This site on an ACT domain-containing protein from a Gammaproteobacteria bacterium posed a mixed chemical problem. A loop ran into a helix bearing acidic side chains, and beside it lay strands with nonpolar residues and exposed backbone. The binder, a nanobody, had to accommodate charge, hydrogen bonding and hydrophobic surface within one small area.

All structures were computed, and each effect reflects a prediction of the interface, not a measurement. Numbering runs sequentially along each chain and follows no antibody scheme.

Target: MVRYLIRLQDLPGTLSDITEAIGDAGGNIVEVSHQRMFSNLSVKDAGLYLTVKTRGASQSQDILQRLMGLSYETTLLQG

Starting nanobody, the first baseline: EVQLVESGGGLVQAGGSLRLSCVASGITVSTSELAWYRQPPGNERDWVATIYLQFTLYADSVKGRFTVSRDNAKNTLYLQMNSLEPEDTATYYCWDKASNIWGQGTLVTVSS

Folding the sequences together gives this model.
């Protein structure tokens, strides 16, 4: 399993776009959570953490590129 | 035509509970990305919770106290609000992502 962190400024309409993009790439989303980004000050930034079951590193990287292609600031977390 | 109608708001004491409803038409609640927002008096709308398929997300300020759910047979979205605080006082709106339609809102007032 791999985890993605997507940095969001607001949440309107993001969840369905992200989950459909991952599903279209063949990923299986296991968990989604929203957390305020740690930066420890009152920032408006938020993080969407997605745990995804993938067939391997190639698919994991393909998903990352798809999310970035939709203009989401996405980080593939080691994990 | 998409319509969203919120109800269930009212006056409640701090520590109390309230359940809001959002009856939808023109969309199918079970397959839509829907959200609750709130607008405190004199302030901007703040995101509260989102539901899409089996996924639910909550703002940090309401995690553990609020629960979003839906009744597919009634095509209705719910927001269960527990352990209410005066800071939860706001007009609550439901929102449909696909249509970008908002309900007219229901006022929740939490007294200390």
């Amino acid at each position: 399993m791999v985890r993605y962190l997507i940095r969001l400024q607001d949440l309107p309409g993001t969840l369905s776009d992200i989950t459909e993009a991952i599903g279209d790439a063949g990923g299986n989303i296991v968990e989604v959570s929203h957390q305020r980004m740690f930066s420890n000050l009152s920032v408006k930034d938020a993080g969407l953490y997605l745990t995804v079951k993938t067939r391997g590193a190639s698919q994991s990287q393909d998903i990352l590129q798809r999310l970035m292609g939709l203009s989401y600031e996405t980080t593939l977390l080691q994990g | 035509e998409v319509q969203l109608v919120e109800s269930g708001g009212g006056l409640v004491q701090a520590g109390g509970s309230l359940r809001l409803s959002c009856v939808a038409s023109g969309i199918t609640v079970s397959t839509s990305e829907l959200a609750w927002y709130r607008q405190p008096p004199g302030n901007e709308r703040d995101w509260v919770a989102t539901i899409y398929l089996q996924f639910t997300l909550y703002a940090d300020s309401v995690k553990g106290r609020f629960t979003v759910s839906r009744d597919n047979a009634k095509n209705t979205l719910y927001l269960q609000m527990n352990s209410l605080e005066p800071e939860d006082t706001a007009t609550y709106y439901c929102w449909d992502k696909a249509s970008n339609i908002w309900g007219q809102g229901t006022l929740v007032t939490v007294s200390s």

## Trial 1: E33→I, Y52→W, L57→K, K97→N

Binder E33 had hydrogen-bonded to target L15 and S16, Y52 to target E20. L57 had lain against target L15, V32, S33, H34 and L48, and K97 had paired with target D17. With all four substitutions, the binder was predicted to bind worse. It could not be placed reliably, and no single change could be blamed.

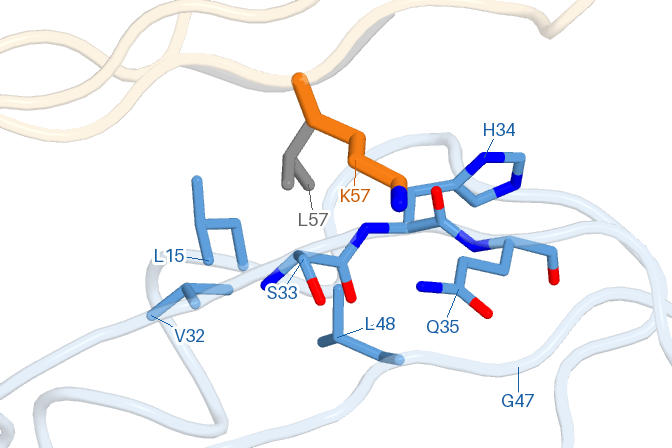
L57→K, overlaid on the earlier pose near target L15, V32 and H34, with the old side chain gray, the new one orange and target residues blue. Only one of the repeated predictions is pictured each time, with dashes for its possible hydrogen bonds; the text follows the consensus of the predictions, so the two can differ.

## Trial 2: T50→K

T50, in CDR2, had only grazed target L15. Incorporating lysine was expected to reduce affinity. No dependable pose emerged, perhaps because a long, charged side chain suited this nonpolar spot poorly.

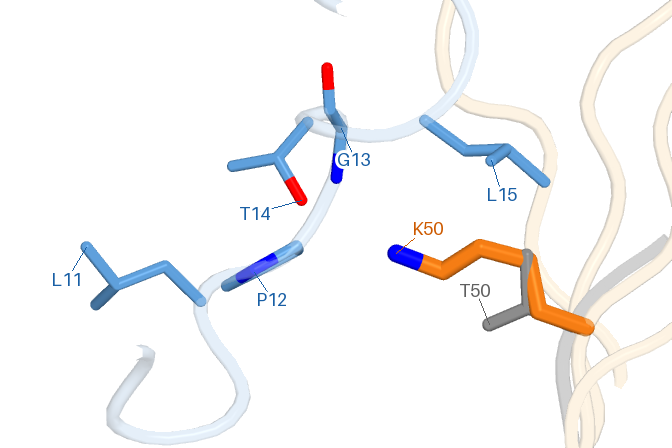
T50→K beside target L11, P12 and L15.

## Trial 3: L57→G

L57, also in CDR2, had spanned target L15 and the strand residues V32, S33, H34 and L48. Glycine made the modelled binder looser than the baseline. Its placement became uncertain, plausibly because removing the side chain left that hydrophobic patch uncovered.

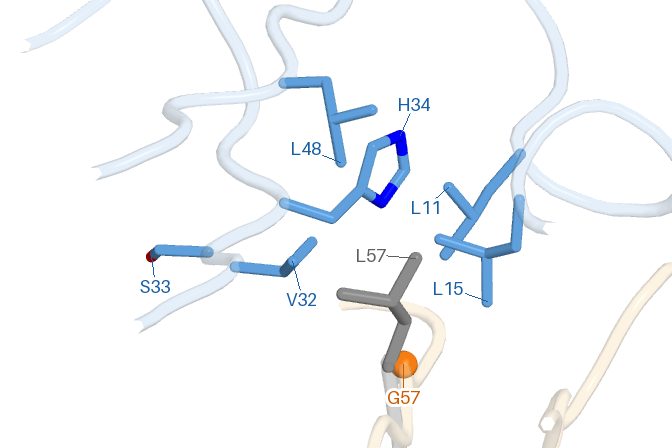
L57→G among target L15, V32, H34 and L48.

## Trial 4: E33→N

E33, in CDR1, had hydrogen-bonded to the backbone of target L15 and S16 and to the S16 side chain. The asparagine variant underperformed the baseline in prediction and had no settled pose. Backbone NH groups at the start of a helix welcome a carboxylate, which a shorter, neutral amide probably could not replace.

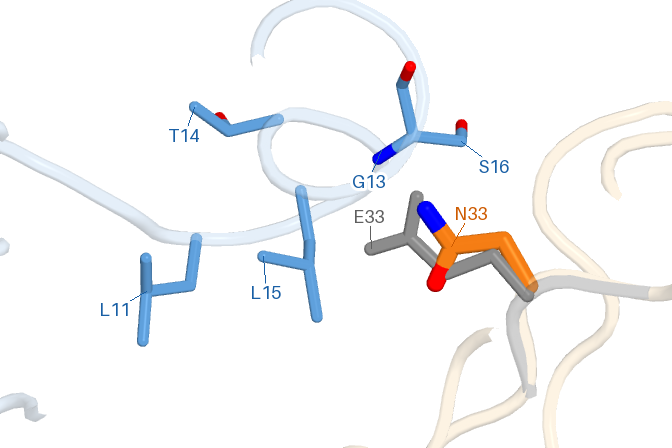
E33→N, overlaid on the earlier pose near target G13, L15 and S16.

## Trial 5: K97→N

K97, in CDR3, had touched target G13 and formed a salt bridge with D17. With asparagine there, predicted binding was about the same, and the baseline was kept. N97 still touched G13 but lost the bridge. Binder E33 traded its backbone bond to target L15 for one to G13, while binder W95 lost contact with G13. The bridge apparently contributed little.

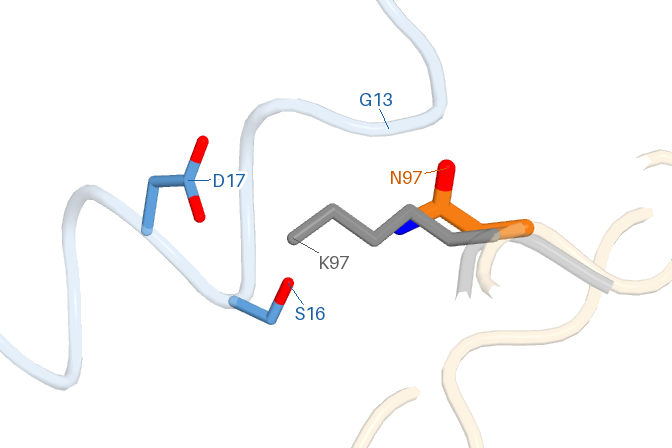
K97→N near target G13, S16 and D17.

## Trial 6: E33→I

E33 had nestled against target G13, L15 and S16, hydrogen-bonding to the last two. Incorporating isoleucine alone was predicted to lower affinity. No trustworthy pose remained, consistent with a hydrocarbon side chain leaving the helix's first NH groups without a partner.

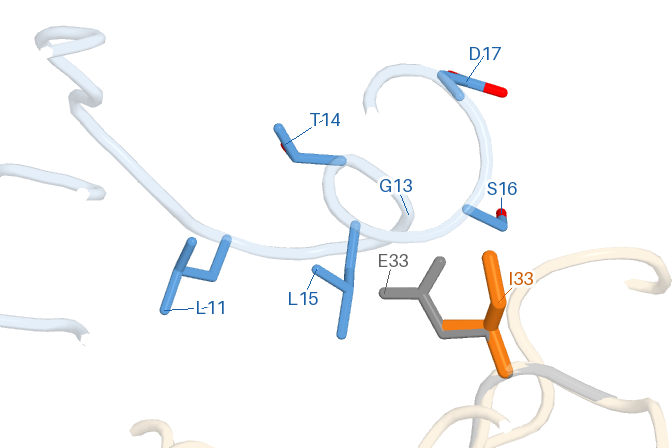
E33→I, overlaid on the earlier pose near target G13, L15 and S16.

## Trial 7: Y52→F, F55→S, L57→I, K97→R

Binder Y52 had bonded to target E20, and F55 had covered target T19, I29 and V32. L57 had bridged helix and strands, and K97 had paired with target D17. Together, the substitutions gave a looser binder in the model, without a reliable placement. Losing the tyrosine hydroxyl or the F55 ring may have mattered, but neither was isolated.

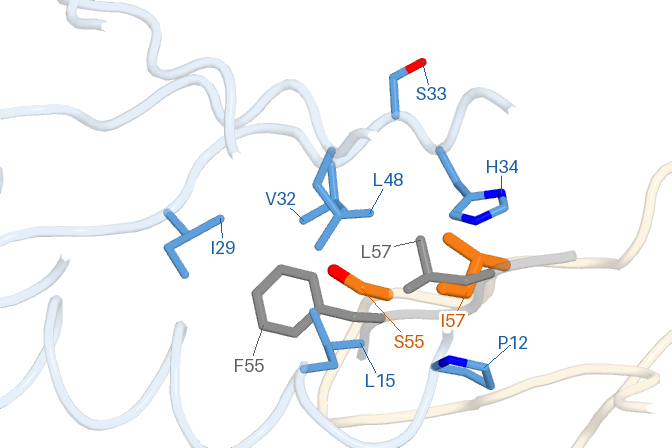
L57→I and F55→S near target L15, I29, V32 and H34.

## Trial 8: L57→W

L57 had rested between target L15 and the strands carrying V32 and L48. The tryptophan variant was predicted to fall short of the baseline, and its pose was unresolved. The indole was probably too bulky. Alongside the glycine result, this suggested a space of limited size that still needed filling.

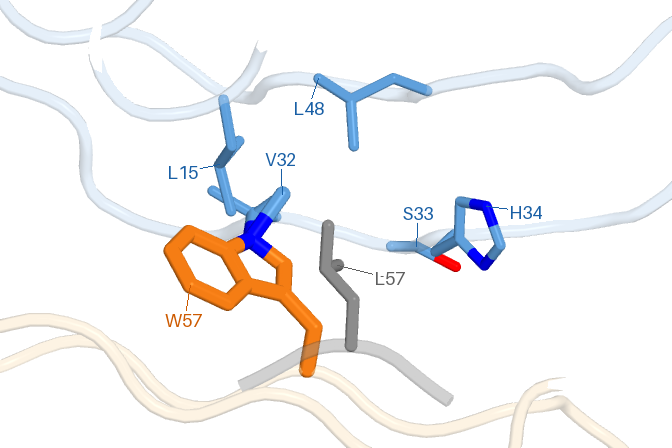
L57→W among target L15, V32, H34 and L48.

## Trial 9: L53→K

L53, in CDR2, had made no lasting contact with the target. With lysine in place, the binder was predicted to bind better and became the baseline. K53 formed a salt bridge with target E20, while binder Y52 settled against E20 and T50 against target L15. An idle position had gained a complementary charge, which may also have seated the loop more closely.

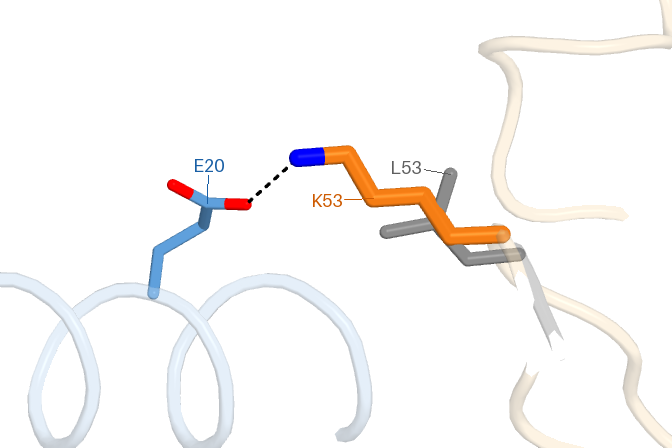
L53→K beside target E20.

## Trial 10: L57→I

L57 had contacted target L15, V32, S33, H34 and L48. Incorporating isoleucine raised the predicted affinity, and it was carried forward with K53. I57 kept those contacts except H34, so the contacts did not explain the gain. Its β-branched shape may have fitted better. The same substitution had appeared in trial 7, showing how little a combined result says about each member.

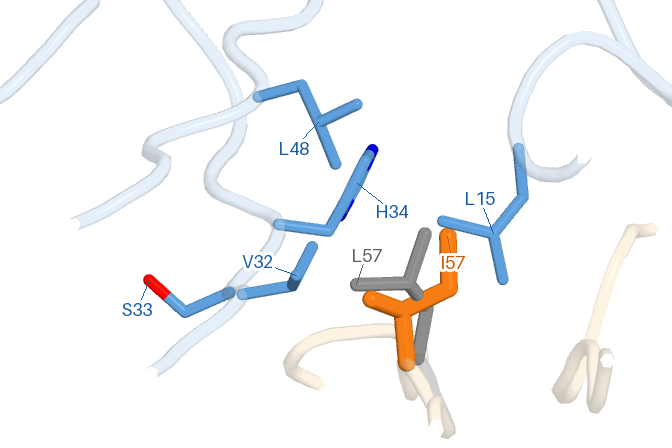
L57→I among target L15, V32, S33 and L48.

## Trial 11: E33→D

E33 had reached target G13, L15 and S16. Aspartate made the binder looser than the baseline in prediction. D33 held on to S16, through backbone and side chain, but lost G13 and L15. Binder K97 also lost a backbone bond to target G13, while I57 gained contact with target H34. With the charge unchanged, shorter reach was the likely cost.

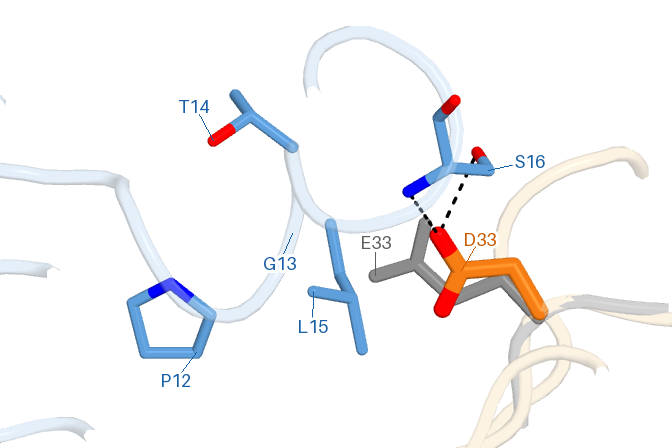
E33→D near target G13, L15 and S16.

## Trial 12: Y52→M

Y52, in CDR2, had lain along target L15, S16 and E20, hydrogen-bonding to E20. The methionine variant was predicted to trail the baseline by a wide margin and could not be positioned with confidence. A flexible thioether presumably replaced neither the flat ring nor its hydroxyl.

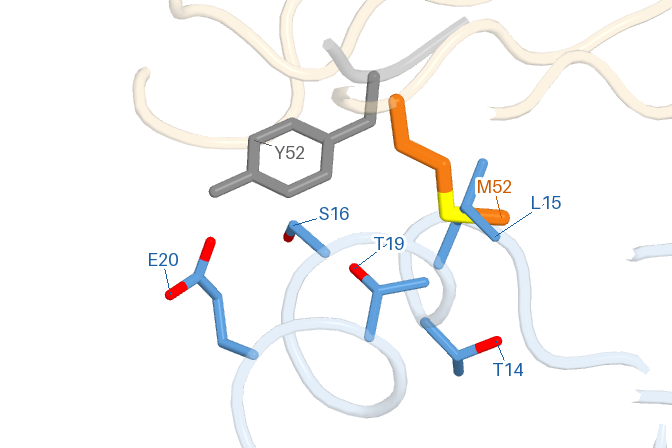
Y52→M, overlaid on the earlier pose near target L15, S16 and E20.

## Trial 13: Y52→K

The ring of Y52 had covered target L15 and S16, with its hydroxyl at E20. With lysine instead, the binder was expected to bind far worse, and no credible pose was found. Lysine could in principle pair with E20, but charge seemingly could not make up for the tyrosine's fit.

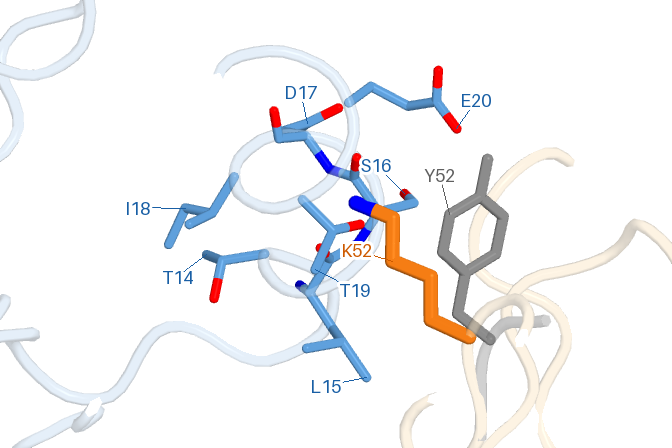
Y52→K, overlaid on the earlier pose near target L15, S16 and E20.

## Trial 14: T50→V

T50 now rested against target L15. Incorporating valine boosted the computed affinity, and this design became the baseline. V50 touched target L11 and P12 as well as L15. Binder D60 gained a salt bridge with target R36, and I57 exchanged target S33 for H34. Replacing a hydroxyl with a methyl group probably suited these nonpolar surroundings, in keeping with the earlier lysine result.

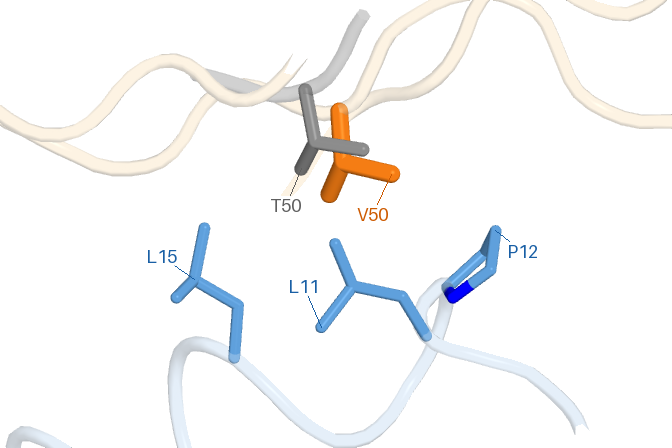
T50→V beside target L11, P12 and L15.

## Trial 15: Y52→R

Y52 had continued to contact target L15 and S16 and to bond with E20. Arginine made the modelled binder far looser than the baseline, leaving its pose in doubt. Even a planar hydrogen-bond donor did not stand in for tyrosine, suggesting that the aromatic ring and its exact reach mattered.

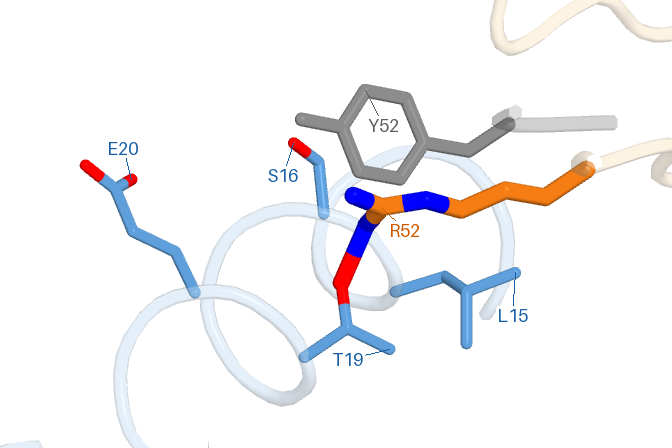
Y52→R near target L15, S16 and E20.

## Trial 16: T28→L, Q54→E, T56→Y, I57→V

Binder T28 in CDR1, and Q54 and T56 in CDR2, had no consistent target contacts. I57 had touched target L11, V32 and H34. The variant was predicted to outbind the baseline, and all four substitutions were kept.

V57 added target L15 and S33 to those contacts. Y56 only brushed target V32, while L28 and E54 stayed clear. Target R36 switched its salt bridge from binder D60 to D46, and D60 bonded to the R36 backbone instead. Binder F55 lost contact with target L15. Valine's fit was a plausible contributor, but credit could not be assigned.

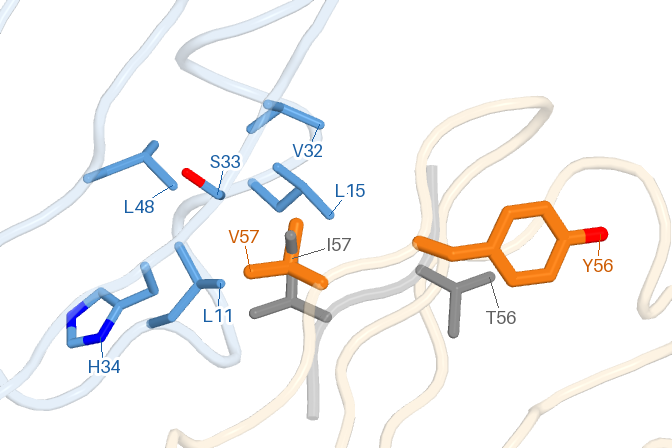
I57→V and T56→Y near target L11, L15, V32 and H34.

## Trial 17: E33→D

E33 now hydrogen-bonded to the backbone of target G13, L15 and S16 and to the S16 side chain. With aspartate in place, the binder was predicted to bind far worse. Unlike in trial 11, no reliable pose survived, again suggesting that this site needed the length of glutamate.

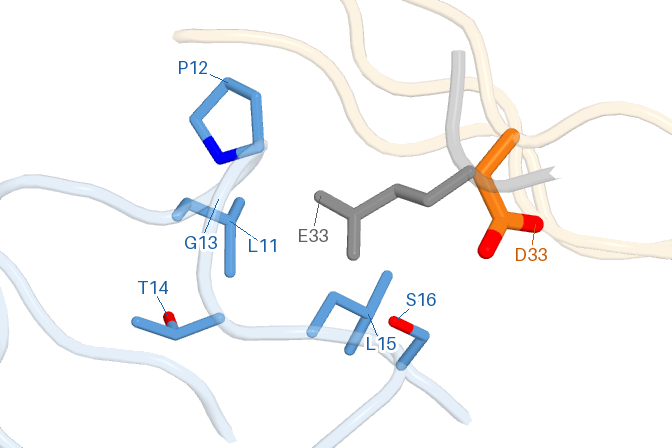
E33→D near target G13, T14, L15 and S16.

## What the predictions favored

The best design came from trial 16 and carried T28→L, T50→V, L53→K, Q54→E, T56→Y and L57→V. Its interface was modelled with confidence, and its predicted binding was far better than that of the start.

Final nanobody: EVQLVESGGGLVQAGGSLRLSCVASGILVSTSELAWYRQPPGNERDWVAVIYKEFYVYADSVKGRFTVSRDNAKNTLYLQMNSLEPEDTATYYCWDKASNIWGQGTLVTVSS

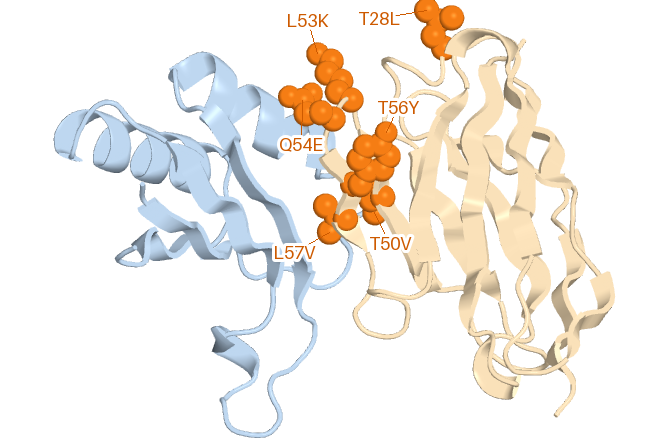
The final complex, with the target pale blue, the binder pale orange and side chains that differ from the start as orange spheres.

Along the target helix, the predictions favored glutamate at binder position 33 to cap the backbone around G13 to S16, tyrosine at 52 to cover L15 and bond to E20, and lysine at 53 to pair with E20. On the nonpolar surface around target L11, P12, L15 and V32, they favored compact, branched side chains: valine at 50, and isoleucine or valine at 57.

Binder F55, W47 and W95 supplied aromatic contacts, and framework residues D46, D60 and K63 engaged target H34 to R36, though none was tested alone. The salt bridge from binder K97 to target D17 appeared dispensable in the starting design.

The predictions argued against a shorter or uncharged residue at 33, a flexible or cationic replacement at 52, lysine at 50, and either emptying or overfilling position 57.